# An antibody Fv against a Chloroflexota nucleotidyltransferase domain-containing protein

The surface this antibody covers is mostly helical, a patch of nonpolar side chains with an aspartate and an arginine among them. It belongs to a nucleotidyltransferase domain-containing protein from Chloroflexota.

Target sequence: MISPEKMAEYRRTAQKRQATAVAKLDERFALGQTIARELADLLRADFGAEQVFLFGSLTDRDLFHTRSDIDLAAWGIAEGRYLAAVAAVTGHQTAFSVDLVRLVETEGIAL

Starting Fv: VH: QVQLVETGGGLVQPGGSLRLSCEASEIGLSGRLSTWVRQAPGKGLEWVSLILAIGLIYLSDSLKGRFTVSRDNSKNTMNLEMNSLRAGDTAVYYCARPEGRGKWGLDVWGQGTTVTVSS VL: AIQLTQSPSSLSASVGDRVTITCQATHDIYNALNWYQQKPGKAPKLLIYDANKLQTGVPSRFSGSGFGTTFTFTISSLQPEDIATYFCHQTYTLIWIFGPGTKVEIK

Here is the predicted structure of the unmutated complex.
Amino acid sequence: MISPEKMAEYRRTAQKRQATAVAKLDERFALGQTIARELADLLRADFGAEQVFLFGSLTDRDLFHTRSDIDLAAWGIAEGRYLAAVAAVTGHQTAFSVDLVRLVETEGIAL
Amino acid sequence: QVQLVETGGGLVQPGGSLRLSCEASEIGLSGRLSTWVRQAPGKGLEWVSLILAIGLIYLSDSLKGRFTVSRDNSKNTMNLEMNSLRAGDTAVYYCARPEGRGKWGLDVWGQGTTVTVSS
Amino acid sequence: AIQLTQSPSSLSASVGDRVTITCQATHDIYNALNWYQQKPGKAPKLLIYDANKLQTGVPSRFSGSGFGTTFTFTISSLQPEDIATYFCHQTYTLIWIFGPGTKVEIK
């Protein structure tokens, strides 16, 4: 049999654990955004990227979870540089998995 | 025009160590990728290492554990530390880089410095 | 790891001849291949980058072509000053490789 005082204690413990989990997720979200900016700098400096975009769950805290990737898209990376760019962004750090999409224009698109 | 100058070559005994330096005449190494390439007498070109503009370092698999590459942006120098030297490391060592950002064709080369490993 | 071969390993031709050198990669490297000229006692000189782009200041008799695994370097009309060894170079990966070289001589 659980007393009203014991029930209140259980609720306080659960609230504390939830707040800690939210704080840790907030820190990871900020870290992911910092790393994404470093990777964008790398892509521009070494791989000829003209524009780099962040997409996916790092753009919206409400979509973000503990296993979220860093999702990047870039204009200006030549086809023959793409594998090296992927290797560099995935090897830069280990805290996140990184996906890189090379943006290209399709030939023959009518205006 | 940027110029690259290698220094630190010389005669060394097997098992010995040398430190090579590549100095650029302008502020250029920190803003461009840089590479070490070697050539044994009468042989072809062998890639040694790459430093990306952002500072990431890649080294030939056969040289890992014996050679270390670094860059000092304040001195505009790239360094190659060679340890446990062998006769097969005898070569002319060049540093090279591209002129343009994002270009990986090596259009700037030093004159090379000679390393001789002999007892 | 990616490996490069060059053929022929050496050749001898007359002034004015068309000279062709082939570089083969073991893997698809797209257009990430450069060509260098090296004269005895000198550092290499970049001639062609990204398979087919002529480096600034390089004479137009030099050209490159190819994509994927097979690349061709051409001197349309061999000149006496073209006596050199020619190397291909892949930059598709962050572990670079040079070809073994092709020695070009005048008959």

Antibody residues are marked heavy or light and numbered sequentially along each chain. At the outset, CDR-H2 meets target L42, D46 and F47, heavy W104 lies against target F47, R81 and A84, and the light chain follows the target helix from E79 to A88.

All structures and binding effects here are computed, and none is measured. Each mutant is compared with its parent, the best design so far.

## Heavy L52M

Can you tell me whether heavy L52M improves affinity? Yes, predicted affinity improves. This CDR-H2 leucine rests on target D46 and F47, whereas methionine contacts L42 and F47, so its flexibility may suit that nonpolar pair. Heavy L33 gains a backbone hydrogen bond to target D46, though light D50 loses its salt bridge to target R81. This mutant becomes the parent.

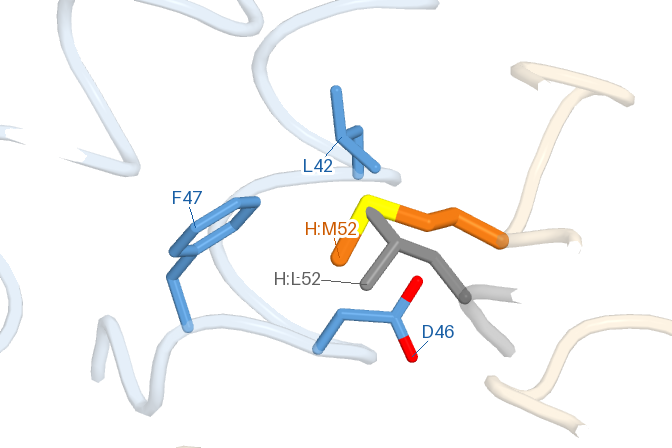
Heavy L52M, with the old side chain gray, the new one orange, and target L42, D46 and F47 blue. These views use one predicted model apiece and draw its polar contacts as dashes; the description keeps to bonds found in a majority of the models.

## Heavy Y58H, light D50Y

Does the mutant with heavy Y58H and light D50Y lose affinity? Yes, a large loss is predicted. In the parent, heavy Y58 only grazes target A87 and A88, as light D50 does target R81. The mutant cannot be placed reliably, and such faint contacts do not explain the loss.

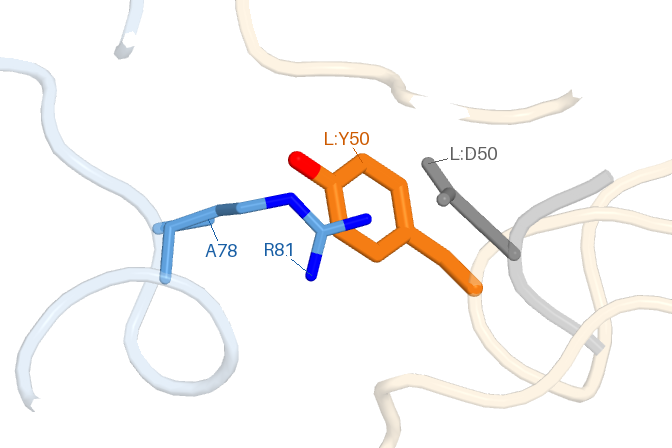
Light D50Y with target A78 and R81.

## Heavy L56I, light Y30G and D50S

Do heavy L56I, light Y30G and light D50S enhance affinity over the parent? No, computed affinity is greatly diminished, and no dependable pose emerges. The parent sets heavy L56 against target A88 and light Y30 against target E79 and G80. Glycine removes that ring, isoleucine moves a branch, and serine removes a charge near target R81; any could contribute.

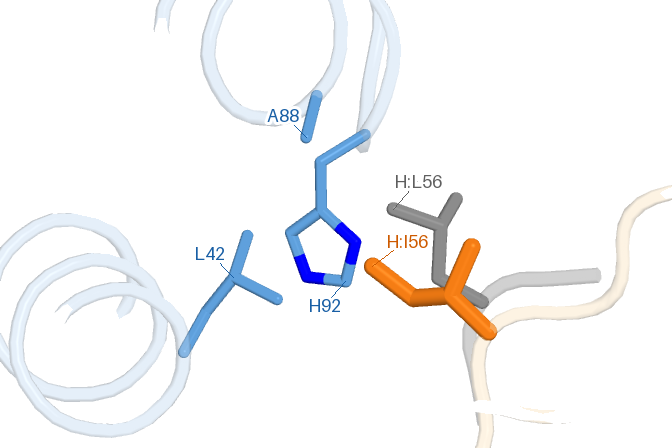
Heavy L56I with target L42, A88 and H92.

## Heavy I54V and G100N

Would you say heavy I54V with G100N improves affinity? No, predicted affinity drops sharply. Isoleucine reaches target E38, L42 and H92; the shorter valine keeps only L42 of these, while adding a backbone hydrogen bond to target D46. The asparagine in CDR-H3 finds no lasting partner. Thinner packing is a plausible cause, but the substitutions cannot be separated.

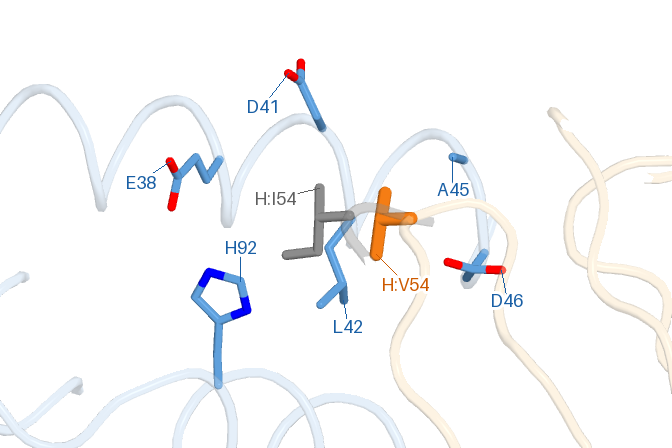
Heavy I54V with target E38, L42, D46 and H92.

## Heavy G100Y and R101P, light T91E

Is affinity lost with heavy G100Y, heavy R101P and light T91E? Yes, the modelled loss is large. Tyrosine makes no stable contact, proline replaces a backbone hydrogen bond to target A45 with packing, and heavy G102 loses its bonds to target D46 and R81. Glutamate trades threonine's hydrogen bonds to target R81 for a salt bridge, and light D50 forms one too. Charge pairing apparently cannot offset the lost bonds.

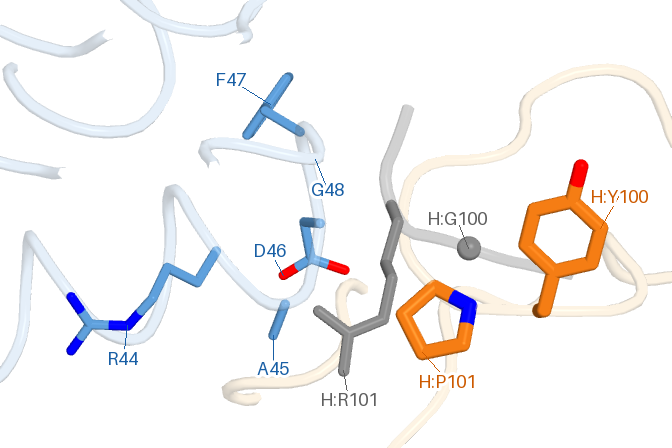
Heavy R101P and G100Y with target R44 through G48.

## Heavy G31I and G102A, light T91S

Does combining heavy G31I, heavy G102A and light T91S enhance affinity? No, it is predicted to be much diminished, with the pose unresolved. In the parent, heavy G31 skims target A45, the heavy G102 backbone bonds to target D46 and R81, and light T91 bonds to the same arginine. Even a methyl might crowd the glycine's close approach, though alanine is not tested alone.

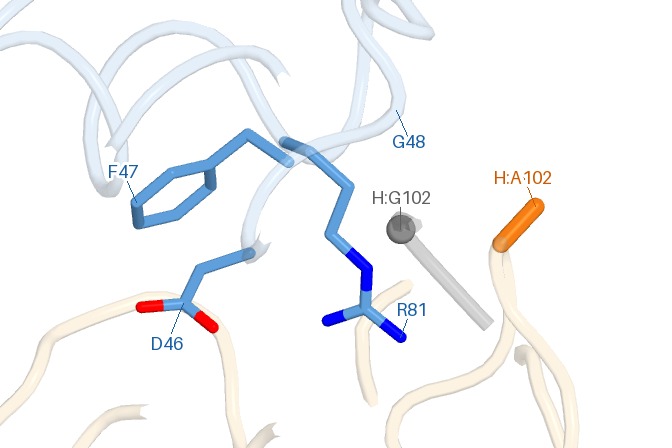
Heavy G102A with target D46, F47, G48 and R81.

## Heavy A53V, G102V and W104L

Can you say whether heavy A53V, G102V and W104L improve affinity? No, computed affinity falls steeply, leaving no trustworthy pose. The parent's tryptophan spans target D46, F47, R81 and A84 and hydrogen-bonds to the D46 backbone. Leucine has neither that breadth nor a side-chain donor, and both valines add bulk where the antibody backbone meets target D46.

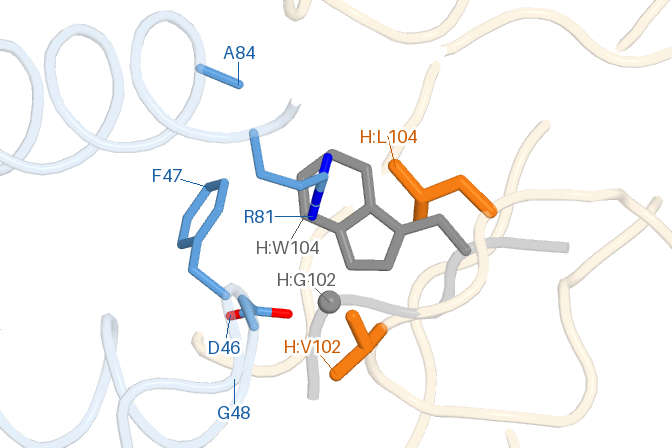
Heavy W104L and G102V with target D46, F47, R81 and A84.

## Heavy Y58F and G102F

Does the heavy Y58F and G102F mutant lose affinity? Yes, a severe loss is predicted, and its placement is uncertain. One substitution removes a hydroxyl near target A87 and A88. The other puts a ring where glycine bonds to target D46 and R81, which seems the likelier disturbance.

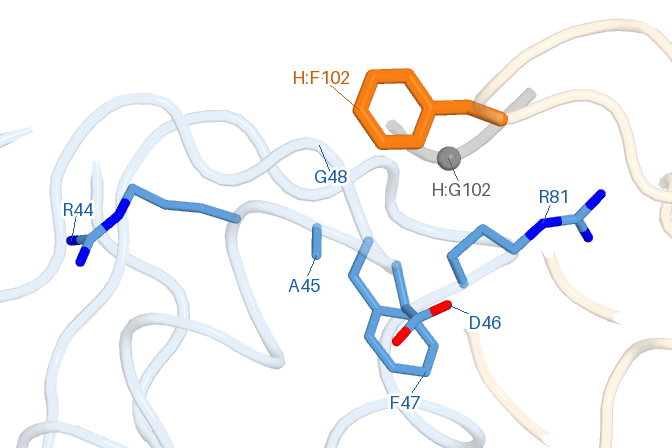
Heavy G102F with target R44 through G48 and R81.

## Heavy I54T and W104Q

Is affinity enhanced by heavy I54T with W104Q? No, modelled affinity is far lower, with no reliable complex to inspect. The parent's isoleucine covers target L42, and its tryptophan covers target F47 and A84. Smaller, polar replacements probably bury these nonpolar surfaces poorly.

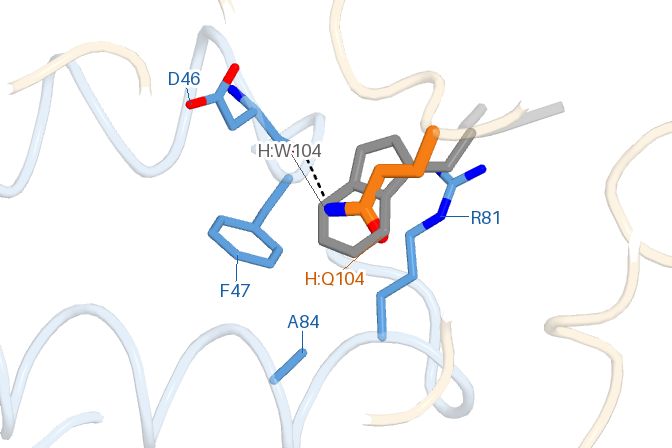
Heavy W104Q with target D46, F47, R81 and A84.

## Heavy L56Y, light Y30Q

Would you expect heavy L56Y with light Y30Q to improve affinity? Yes, predicted affinity improves. Where leucine meets only target A88, the broader tyrosine also reaches L39, L42 and H92, bridging both helical stretches. Nearby, heavy Y58 gains packing and a hydrogen bond with target H92. In CDR-L1, glutamine exchanges ring packing for a hydrogen bond to the target G80 backbone. Either substitution may help, and both pass into the new parent.

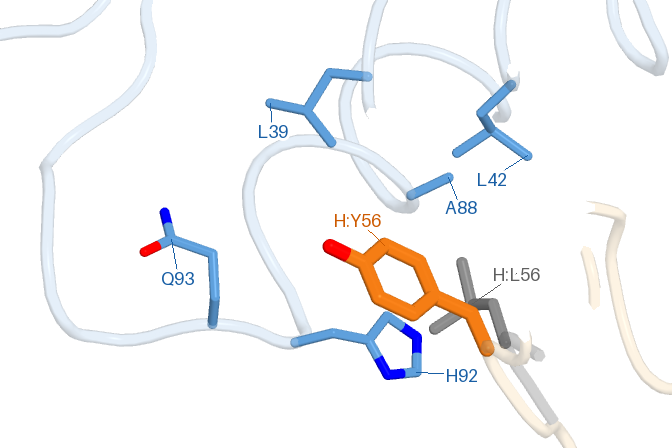
Heavy L56Y with target L39, L42, A88 and H92.

## Heavy R101E

Does the heavy R101E mutant lose affinity? No, computed affinity is about preserved. Both residues bond to target A45 backbone to backbone, which may explain why reversing the charge matters so little. The parent keeps its arginine.

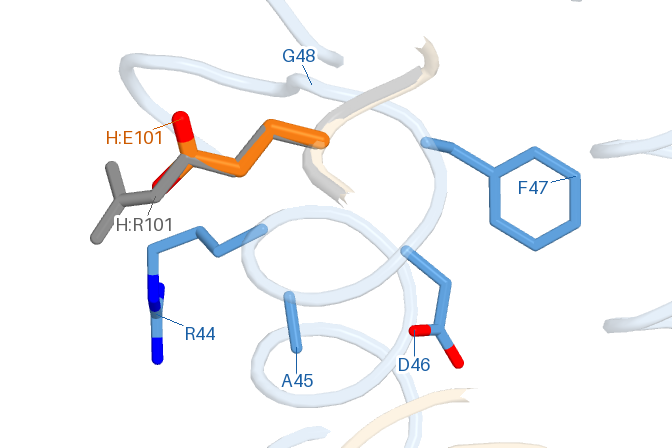
Heavy R101E with target R44 through G48.

## Heavy M52L, A53S and R101E

Do heavy M52L, A53S and R101E enhance affinity over the parent? Yes, predicted affinity is enhanced. Serine gives up alanine's packing on target L42 but keeps the backbone bond to target D46 and adds one from its hydroxyl, a good partner for a carboxylate. Heavy L33 loses its bond to that aspartate. Leucine and glutamate retain their predecessors' contacts, so serine is an appealing but unproven explanation. All three substitutions carry forward.

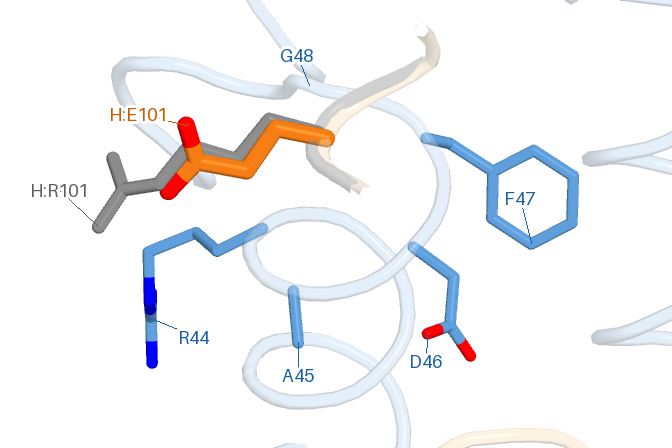
Heavy R101E beside target R44, A45 and D46.

## Heavy L33V and G102F, light Y92I

Is affinity lost with heavy L33V, heavy G102F and light Y92I? Yes, the predicted loss is large. Phenylalanine leans on target G48 and forfeits glycine's bonds to target D46 and R81. Heavy E101 loses its bond to target A45, as light T91 does its bonds to target R81. Valine still brushes target D46 and isoleucine still covers target G80 and L83, so a displaced CDR-H3 seems the likeliest cause.

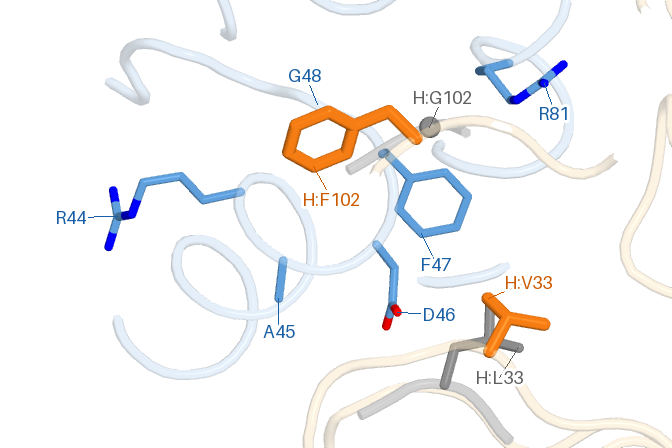
Heavy G102F and L33V with target A45, D46, G48 and R81.

## Heavy Y56F

Could you tell me whether heavy Y56F improves affinity? No, modelled affinity is roughly steady. Either ring contacts target L39, L42, A88 and H92, suggesting that the hydroxyl contributes little. The parent retains tyrosine.

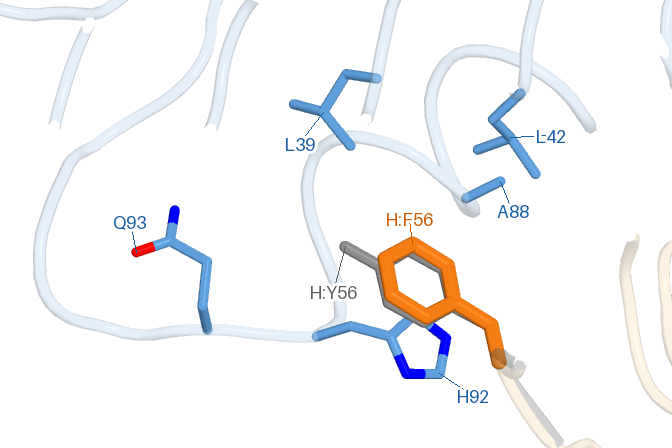
Heavy Y56F with target L39, L42, A88 and H92.

## Heavy Y56F, light L94G

Does the mutant with heavy Y56F and light L94G lose affinity? Yes, computed affinity falls a long way. The ring keeps its contacts, but glycine abandons leucine's packing on target A84 and A88. Since heavy Y56F alone is about neutral, the loss points to light L94G, probably because these small alanines need a larger nonpolar partner.

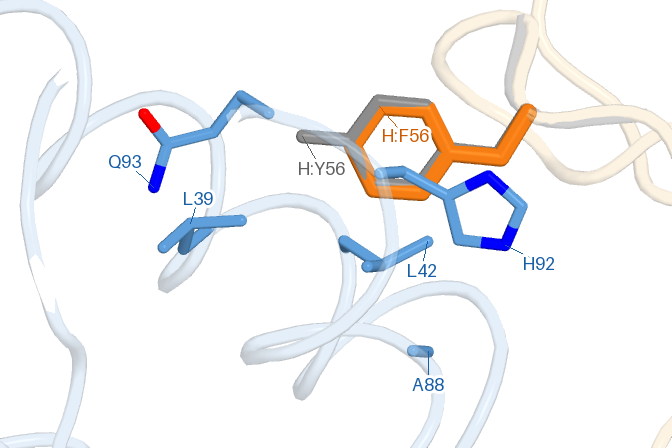
Heavy Y56F beside target L39, L42, A88 and H92.

## Heavy L52K and I54G, light Y92V

Is affinity enhanced by heavy L52K, heavy I54G and light Y92V? No, predicted affinity is greatly diminished, and no convincing pose results. Lysine would bring a charge to leucine's place against target L42 and F47, glycine removes packing on target E38 and L42, and valine offers target G80 and L83 less surface than tyrosine. Their separate shares are unknown.

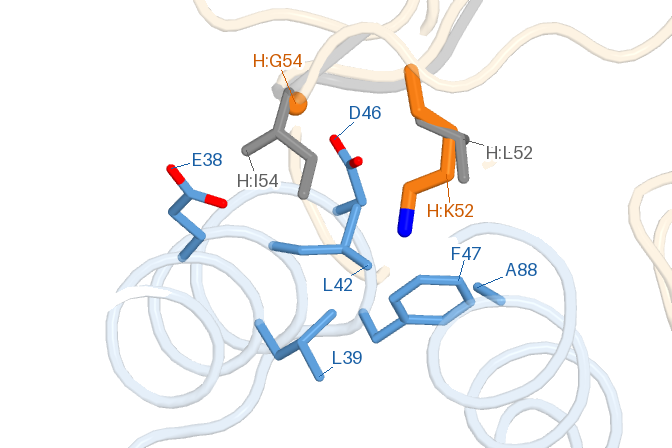
Heavy L52K and I54G laid onto the parent's pose, with target E38, L42, D46 and F47.

## What the target asks of a binder

The best design carries heavy A53S, L56Y and R101E and light Y30Q, with heavy L52 restored. It is predicted to bind far better than the starting Fv, through a confidently modelled interface.

Final Fv: VH: QVQLVETGGGLVQPGGSLRLSCEASEIGLSGRLSTWVRQAPGKGLEWVSLILSIGYIYLSDSLKGRFTVSRDNSKNTMNLEMNSLRAGDTAVYYCARPEGEGKWGLDVWGQGTTVTVSS VL: AIQLTQSPSSLSASVGDRVTITCQATHDIQNALNWYQQKPGKAPKLLIYDANKLQTGVPSRFSGSGFGTTFTFTISSLQPEDIATYFCHQTYTLIWIFGPGTKVEIK

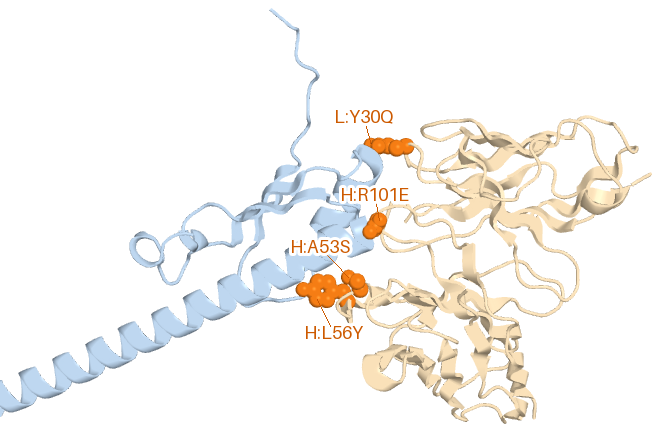
The final complex, with the target pale blue, the binder pale orange and side chains that differ from the start as orange spheres.

The predictions favor nonpolar cover for target L42 and its surroundings: leucine or methionine at heavy 52, isoleucine at heavy 54, and tyrosine or phenylalanine at heavy 56, with heavy Y58 against target H92. They also favor the broad heavy W104 over target F47 and A84, light Y92 on target L83, and light L94 across target A84 and A88.

The preferred polar contacts are hydrogen bonds: heavy S53 to target D46, light T91 to target R81, the heavy G102 backbone to both, and light Q30 to target G80. Light D50 adds a salt bridge to target R81, while heavy 101 accepts either arginine or glutamate.

The clearest thing to avoid is stripping the side chain from light 94. The predictions also discourage replacing glycine at heavy 100 or 102 and shrinking heavy 54 or 104, although those warnings all come from mutants with several substitutions.